The target is a thioredoxin-like protein from Arcicella.

Target sequence: MIKQFIIIFLLTSSLKGYAQDIVSASFFTGSYKDLLQEAKRLKKPIILDFSASWCSPCIKMDKETYSDELIASIISLKYFAYKVDVEELEGMEIADKYKVAQFPTTLFLDYNGKTVGRLKGFYPPEYFIKILEMNPSKRKGIFRKEENLDALITSL

Starting binder sequence: MLSDEERLERARQLAAEDAEDPESLKVLMPGIISGIDKSGRRYLNYMFEDKDDNLYLVTLSVQ

Predicted starting complex, target first:
């Protein structure tokens, strides 16, 4: 009698758990100040994800890249991830601090809040994983260039 | 307006400026619209890899 109730209860609880969500990157809940304090205390590096609701590539980044099972696992194990909504006052101030003007932008910070890497724009999961797997603390072997094509056309 | 091929060639030239062996550069990610700013300006991202697995990330802004 008691054993049957325990078995039924555990099975129903397990079934509810199986109906739960797929893996996605876990974002820190709390203020930016609390994020920096926890990162320093635990000596964990930070990922800042700058986004806005009007930014369709930001939506793709969330749906495709941050919801990829391998990426979500790496991020959850190694980083504090924080979503910076630039439509909010705090998010605008953080974007100004780090000079972020295009979206999405992914910043990699050390646990002291110092920028150690910057990725501009959406990267599909198969390319983002290559970035995550390269010397994550130093980013050796990653080179970056940016150009405004309007300036190129004008210079001709 | 530059064509897709002209933009890719420009992105390759920019990656080559940092490469020790520009001839080994292979495109991994051809240009995709990947970003936008507050003014609505759009950005294209490219990724190249050399024979030593160094990555070259190029962002071009477009009208």
């Amino acid at each position: 009698m008691i054993k049957q109730f325990i078995i039924i209860f555990l099975l129903t609880s397990s079934l509810k758990g199986y109906a739960q969500d797929i893996v996605s990157a876990s974002f820190f809940t709390g203020s930016y100040k609390d994020l920096l304090q926890e990162a320093k205390r635990l000596k964990k590096p930070i990922i800042l994800d700058f986004s806005a609701s009007w930014c369709s590539p930001c939506i793709k980044m969330d749906k495709e890249t941050y919801s990829d099972e391998l990426i979500a696992s790496i991020i959850s194990l190694k980083y504090f991830a924080y979503k910076v909504d630039v439509e909010e006052l705090e998010g605008m101030e953080i974007a100004d601090k780090y000079k972020v003007a295009q979206f999405p932008t992914t910043l990699f910070l050390d646990y002291n809040g110092k920028t150690v890497g910057r990725l501009k724009g959406f990267y599909p999961p198969e390319y983002f994983i290559k970035i995550l797997e390269m010397n994550p603390s130093k980013r050796k072997g990653i080179f970056r260039k940016e150009e405004n094509l309007d300036a190129l056309i004008t210079s001709l | 307006m530059l064509s897709d091929e002209e933009r890719l060639e420009r992105a390759r030239q920019l990656a080559a400026e940092d490469a020790e062996d520009p001839e080994s550069l292979k495109v991994l990610m051809p240009g995709i619209i990947s970003g936008i700013d507050k003014s609505g300006r759009r950005y294209l991202n490219y990724m190249f890899e050399d024979k030593d697995d160094n990555l070259y990330l190029v962002t071009l802004s477009v009208q």

Nothing here is measured: all structures and effects on binding come from a model that predicts structure.

The first variant, D18R, has lower predicted affinity than the starting design, which remains the baseline. In the binder's first helix, D18 rests against target F143 and forms a salt bridge with target K145. Arginine still meets F143 but puts a positive charge where the lysine had a negative partner, which probably explains the drop.

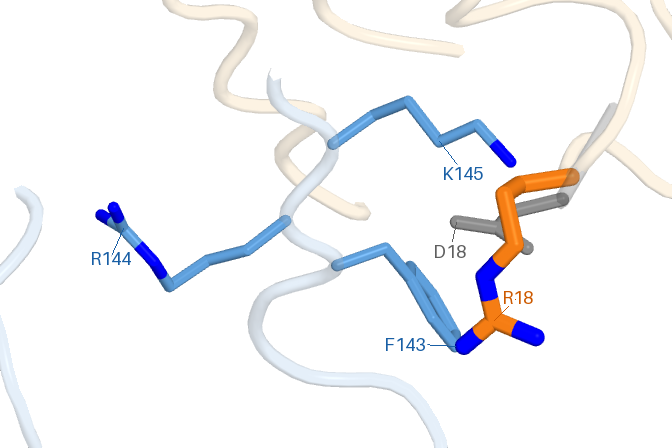
D18R beside target F143, R144 and K145, with the old side chain in gray, the new one in orange and target residues in blue. These views use one predicted model apiece and draw its polar contacts as dashes; the description keeps to bonds found in a majority of the models.

With R10H/G35I, computed binding goes down. The shorter, mostly neutral histidine gives up the salt bridge from the binder's helix to target E147. In strand 2, isoleucine only grazes target P57 and F103, much as glycine does, while neighbouring binder I36 loses contact with target C55. Either change could be responsible.

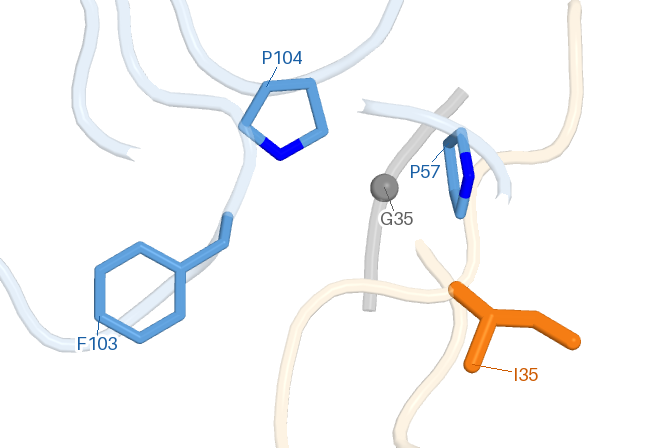
G35I with target P57, F103 and P104.

M47I leaves predicted affinity about the same and is not kept. From binder strand 3, methionine reaches a hydrophobic patch formed by target Y123, Y127 and I131. Isoleucine retains both tyrosines but falls short of I131, suggesting that a shorter aliphatic side chain can cover the important part of this patch.

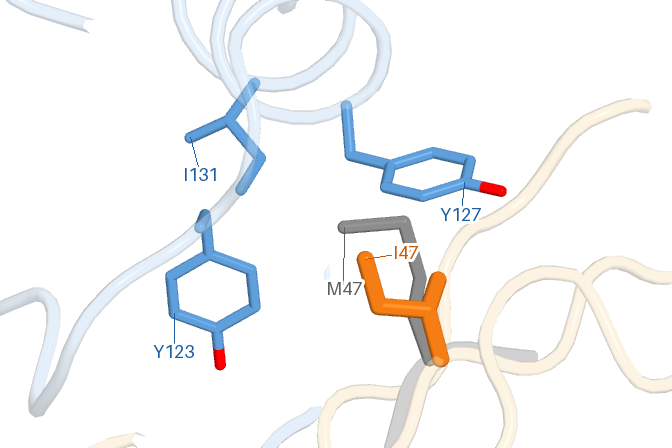
M47I with target Y123, Y127 and I131.

I36T/L57A is predicted to weaken binding. In strand 2, threonine loses the isoleucine's contacts with target W54 and C55 and its backbone hydrogen bond to F103. In strand 4, alanine preserves the backbone pairing with target F143 and K145, but cannot reach Y123, I142 and R144 as leucine does. Both changes remove nonpolar contact, and their costs cannot be separated.

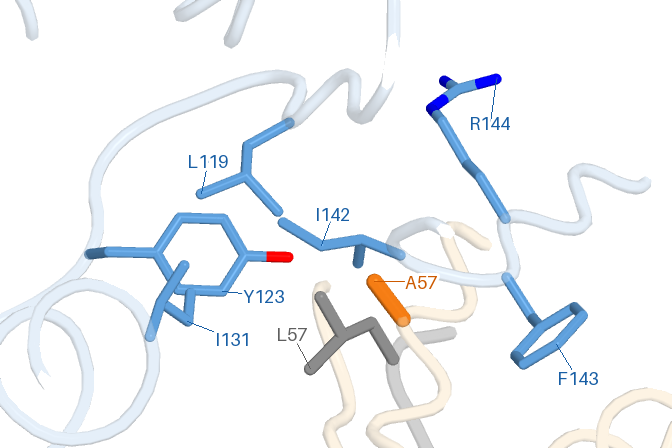
L57A amid target L119, Y123, I131, I142, F143 and R144.

R7K makes no appreciable difference to computed binding, so the baseline stands. Arginine and lysine at this helix position both lean against target L149. A leucine offers no charged partner, so the hydrocarbon stem common to both side chains probably supplies the contact.

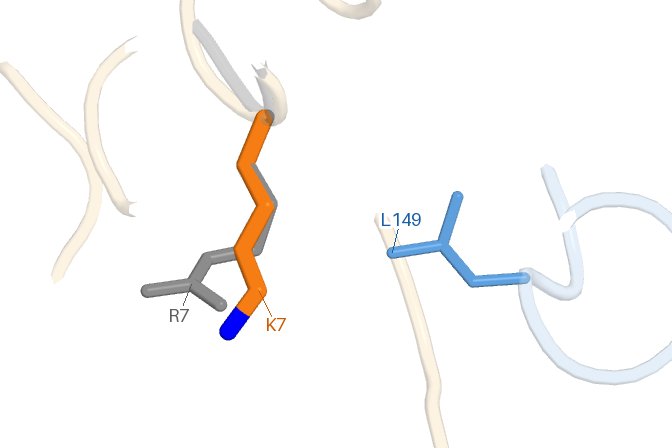
R7K next to target L149.

T59L/V62E is expected to enhance affinity and becomes the baseline. Both changes lie in binder strand 4. Leucine keeps the backbone hydrogen bonds to target K145 and E147 and adds side-chain contact with K120 and E146, whose carbon stems offer nonpolar surface despite their charged tips. Binder position 62 only skims the target before and after. The contacts point toward leucine, though this pair alone cannot assign the credit.

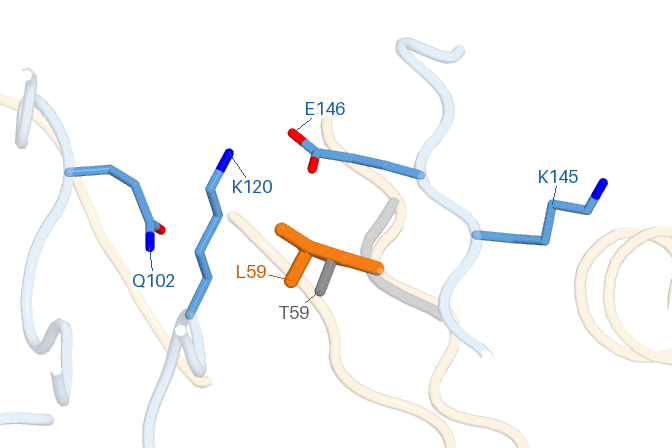
T59L with target Q102, K120, K145 and E146.

Predicted affinity is far lower for G35Y/Q63D. Tyrosine in strand 2 gains contact with target Q102, but adjacent binder I36 loses target W54 and C55, as though the bulky ring displaces the strand. At the binder's last residue, a backbone hydrogen bond to target D150 also disappears, and aspartate may be repelled by that acid. Both changes may contribute.

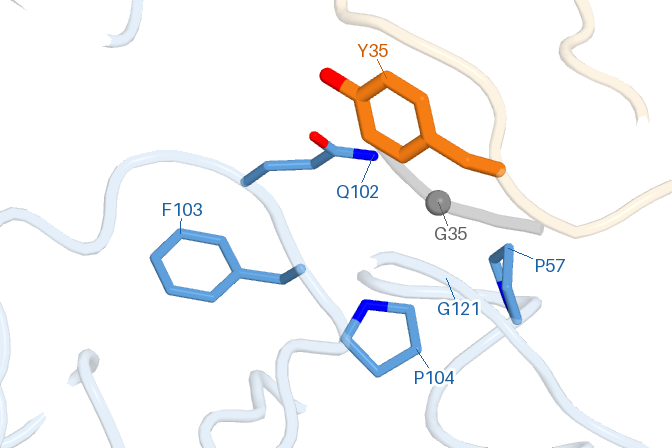
G35Y among target P57, Q102, F103, P104 and G121.

L59T, which restores the original threonine while retaining binder E62, scores below the baseline. The backbone pairing survives, but the side-chain contacts with target K120 and E146 vanish. This isolates position 59 and supports the idea that leucine helps by covering those stems. L59 stays.

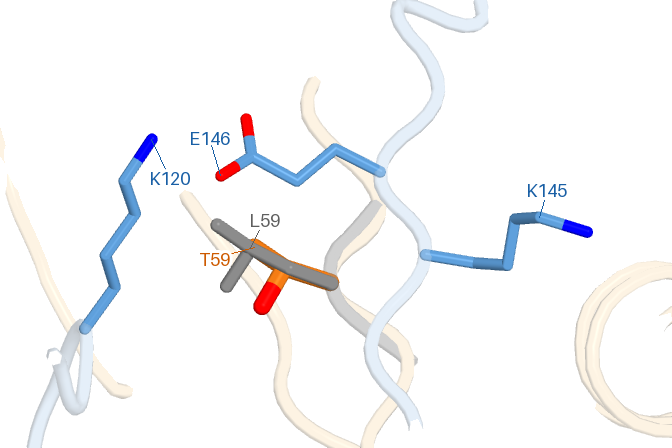
L59T beside target K120, K145 and E146.

For L2F, computed binding is essentially level with the baseline. Leucine in the binder's opening loop touches target L149, and phenylalanine extends that contact to L152 and I153. The contacts do not explain why the added hydrophobic coverage brings no gain, and the change is set aside.

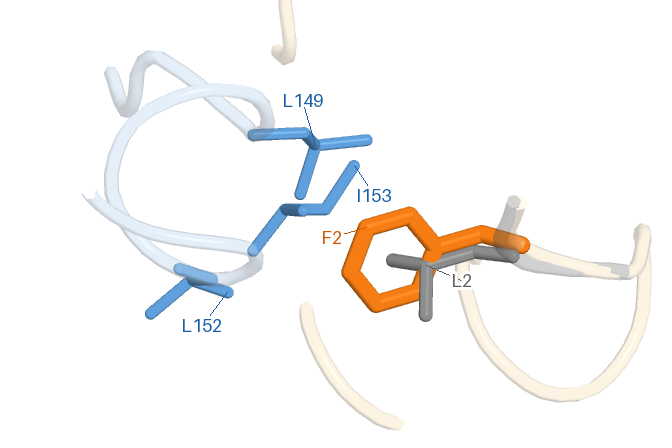
L2F with target L149, L152 and I153.

M47F is expected to reduce affinity. Where methionine spans target Y123, Y127 and I131, phenylalanine retains only Y127, and binder I32 loses target P124. A rigid ring seems to fit this patch less well than an aliphatic chain, even though both are hydrophobic.

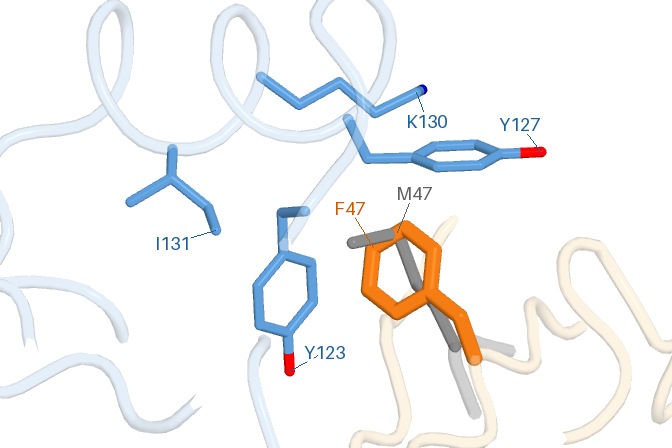
M47F with target Y123, Y127, K130 and I131.

At the same position, M47Y sends computed binding sharply down. Tyrosine meets target Y123 and Y127 but misses I131, as the tolerated isoleucine does. The difference appears nearby, where binder L28, M29 and I32 lose contact with target K130, Y123 and P124, respectively. Taken together, the variants suggest that aromatic bulk at position 47 disturbs the surrounding cluster.

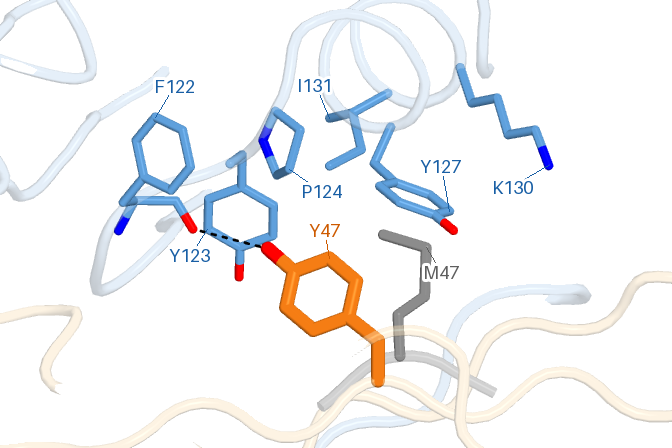
M47Y amid target F122, Y123, P124, Y127, K130 and I131.

D18N/L28I scores below the baseline. Asparagine keeps the helix against target F143 but lacks the charge for a salt bridge with K145. In strand 1, isoleucine retains the backbone hydrogen bond to target Y127 while losing the leucine's packing against it. The result agrees with D18R in favoring an acid at position 18, although L28I may share the cost.

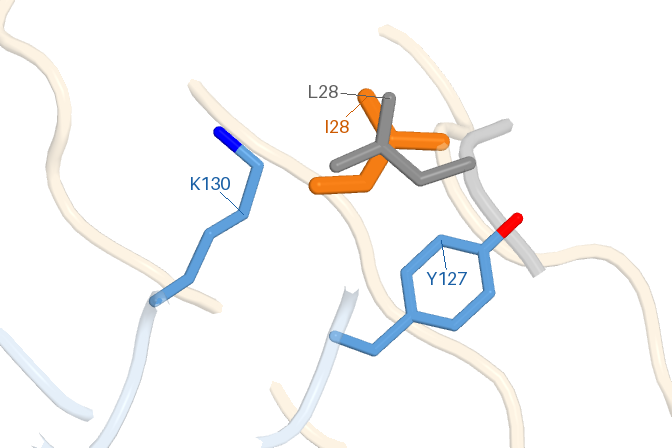
L28I beside target Y127 and K130.

I33F is predicted to strengthen binding and is carried forward alongside T59L/V62E. Isoleucine at this strand 2 position has no consistent contact with the target, whereas phenylalanine reaches target P57. Aromatic faces often sit favorably against proline rings, and this one does so without sacrificing other contacts, a likely reason for the gain.

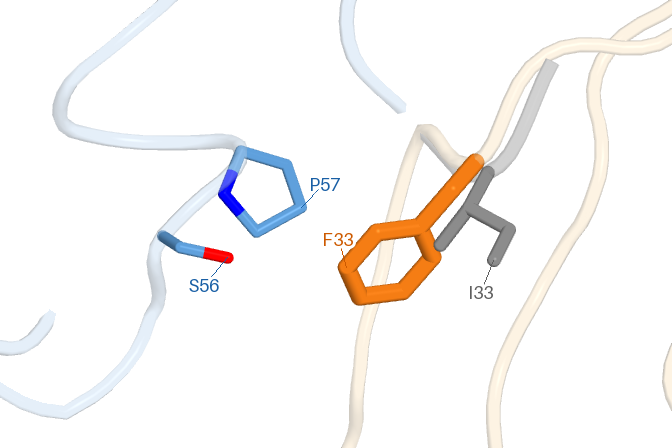
I33F near target S56 and P57.

With E49R/L57M, predicted affinity is lower than for the new baseline. Arginine in strand 3 replaces a salt bridge to target K130 with a close approach of like charges. Methionine in strand 4 keeps the backbone pairing and target I142, but trades Y123 and R144 for I131. Repulsion is a plausible cause, though the altered packing may matter too.

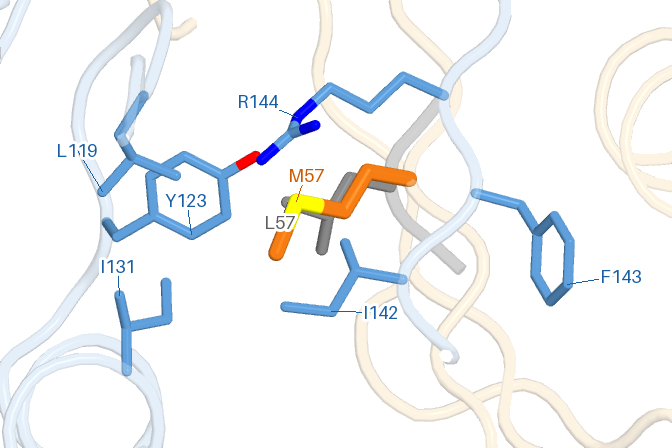
L57M among target L119, Y123, I131, I142, F143 and R144.

M29A/L55Y scores far below the baseline. In strand 1, methionine lies across target Y123, P124 and Y127, while alanine touches only Y127. Binder M47 also loses target Y123 and I131. Tyrosine in strand 4 keeps the leucine's contacts with target K130 and M134 and its backbone pairing. The losses suggest a gap left by M29A, but crowding by the tyrosine cannot be excluded.

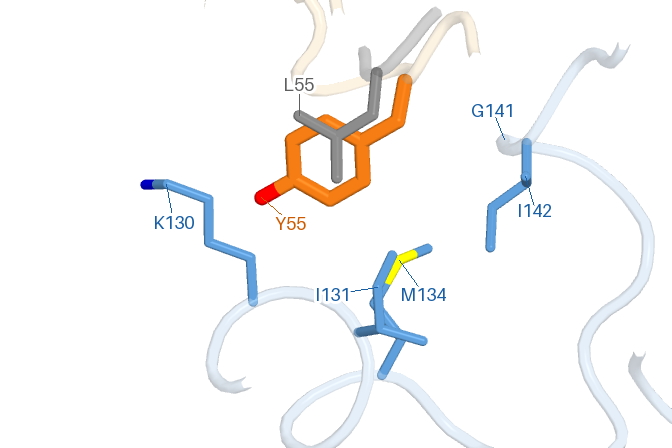
L55Y with target K130, I131, M134, G141 and I142.

Computed binding goes down with F33T. The small, polar threonine loses target P57 and, like the original isoleucine, finds no lasting partner. Both residues are shorter than phenylalanine and branch close to the backbone, which supports the reading that the ring's reach is useful here. F33 is retained.

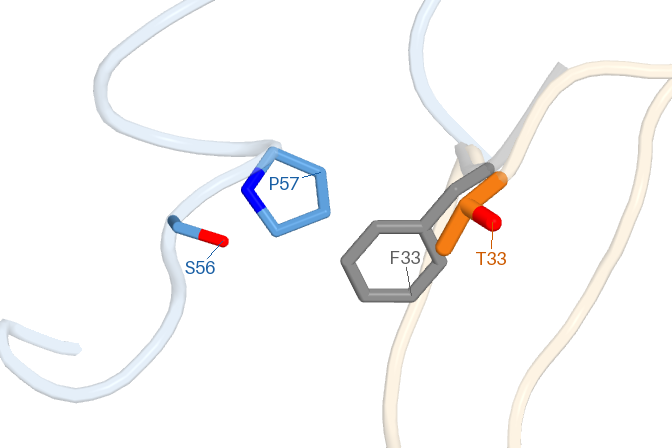
F33T near target S56 and P57.

L28E/M29A is expected to reduce affinity greatly. Glutamate in strand 1 forms a salt bridge with target K130, but gives up the leucine's nonpolar contacts with Y127 and K130. Alanine again loses target Y123 and P124. Neither change is isolated, yet the new charge pair apparently cannot make up for stripping this hydrophobic cluster.

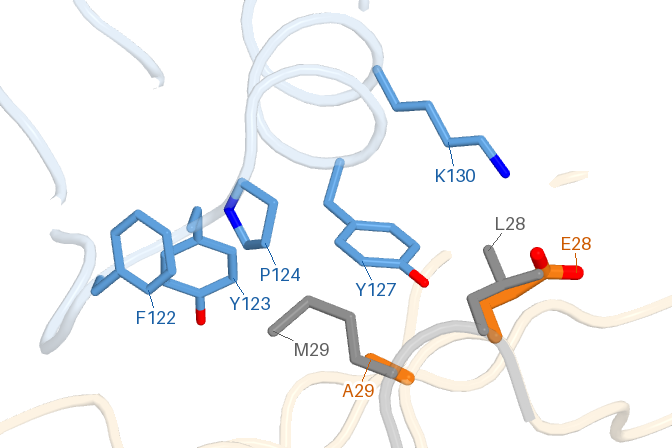
L28E/M29A with target F122, Y123, P124, Y127 and K130.

For S34T, predicted affinity is much lower. Both residues sit in strand 2 against target G121 and F122 and pair with the F122 backbone. Nearby, binder N45 loses its hydrogen bond to that backbone. The extra methyl group may crowd a tight spot, but the modest contact changes do not explain the size of the drop.

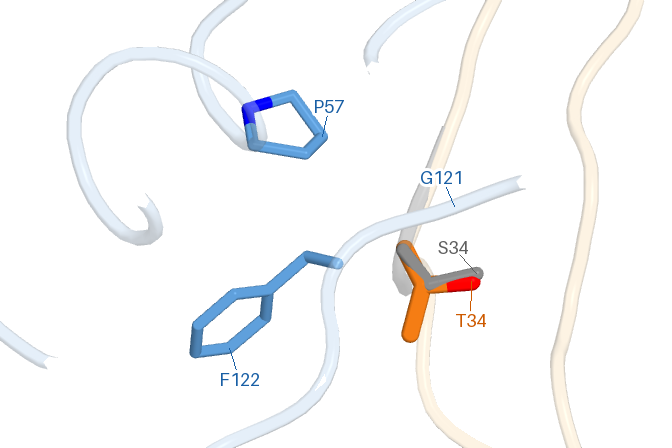
S34T beside target P57, G121 and F122.

D37E/L59F is predicted to weaken binding and is not adopted. Glutamate in strand 2 adds a hydrogen bond to target Q102, and phenylalanine in strand 4 also reaches Q102 while keeping K120 and E146. The contacts offer no clear cause, though the larger side chains may fit only under strain.

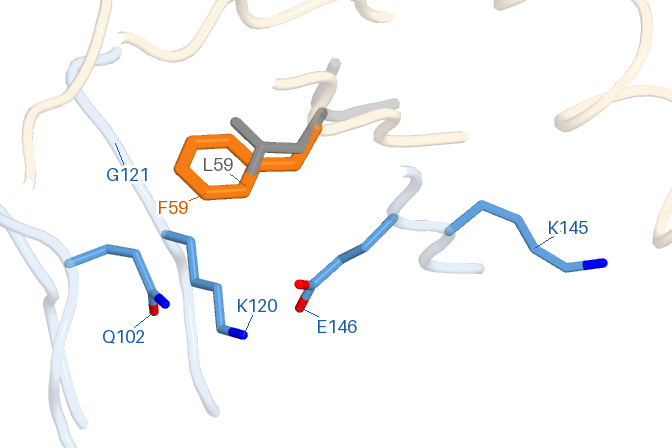
L59F with target Q102, K120, G121, K145 and E146.

The best design overall carries I33F/T59L/V62E. Its predicted affinity is far higher than that of the starting binder, and its interface is modelled with confidence.

Final binder sequence: MLSDEERLERARQLAAEDAEDPESLKVLMPGIFSGIDKSGRRYLNYMFEDKDDNLYLVLLSEQ

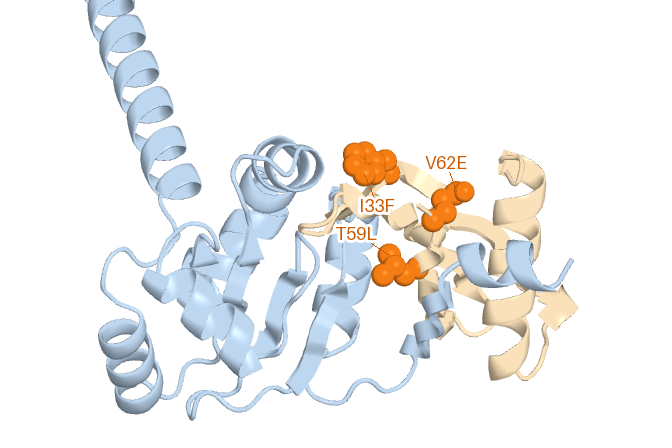
The final complex, with the target in pale blue, the binder in pale orange and the side chains of I33F/T59L/V62E as orange spheres.

For this target, the predictions favor a binder that pairs backbone to backbone, through strand 2 with target F103 and F122 and through strand 4 along target G141 to L149. Fitted nonpolar side chains build on that frame: phenylalanine at binder position 33 against target P57, and leucine at 59 across target K120 and E146. Binder position 47 suits methionine or isoleucine against target Y123 and Y127. Paired changes also argue, less directly, for keeping binder L28, M29, I36 and L57.

Around this core, the predictions favor complementary charges, most clearly binder D18 opposite target K145, and probably binder R10 and E49 opposite target E147 and K130. On the binder, they argue against aromatic rings at 47, threonine in place of S34, trimming the hydrophobic core, reversing the paired charges and, more tentatively, adding bulk at G35. Extra contact appears to help only where the side chain fits without unsettling its neighbours.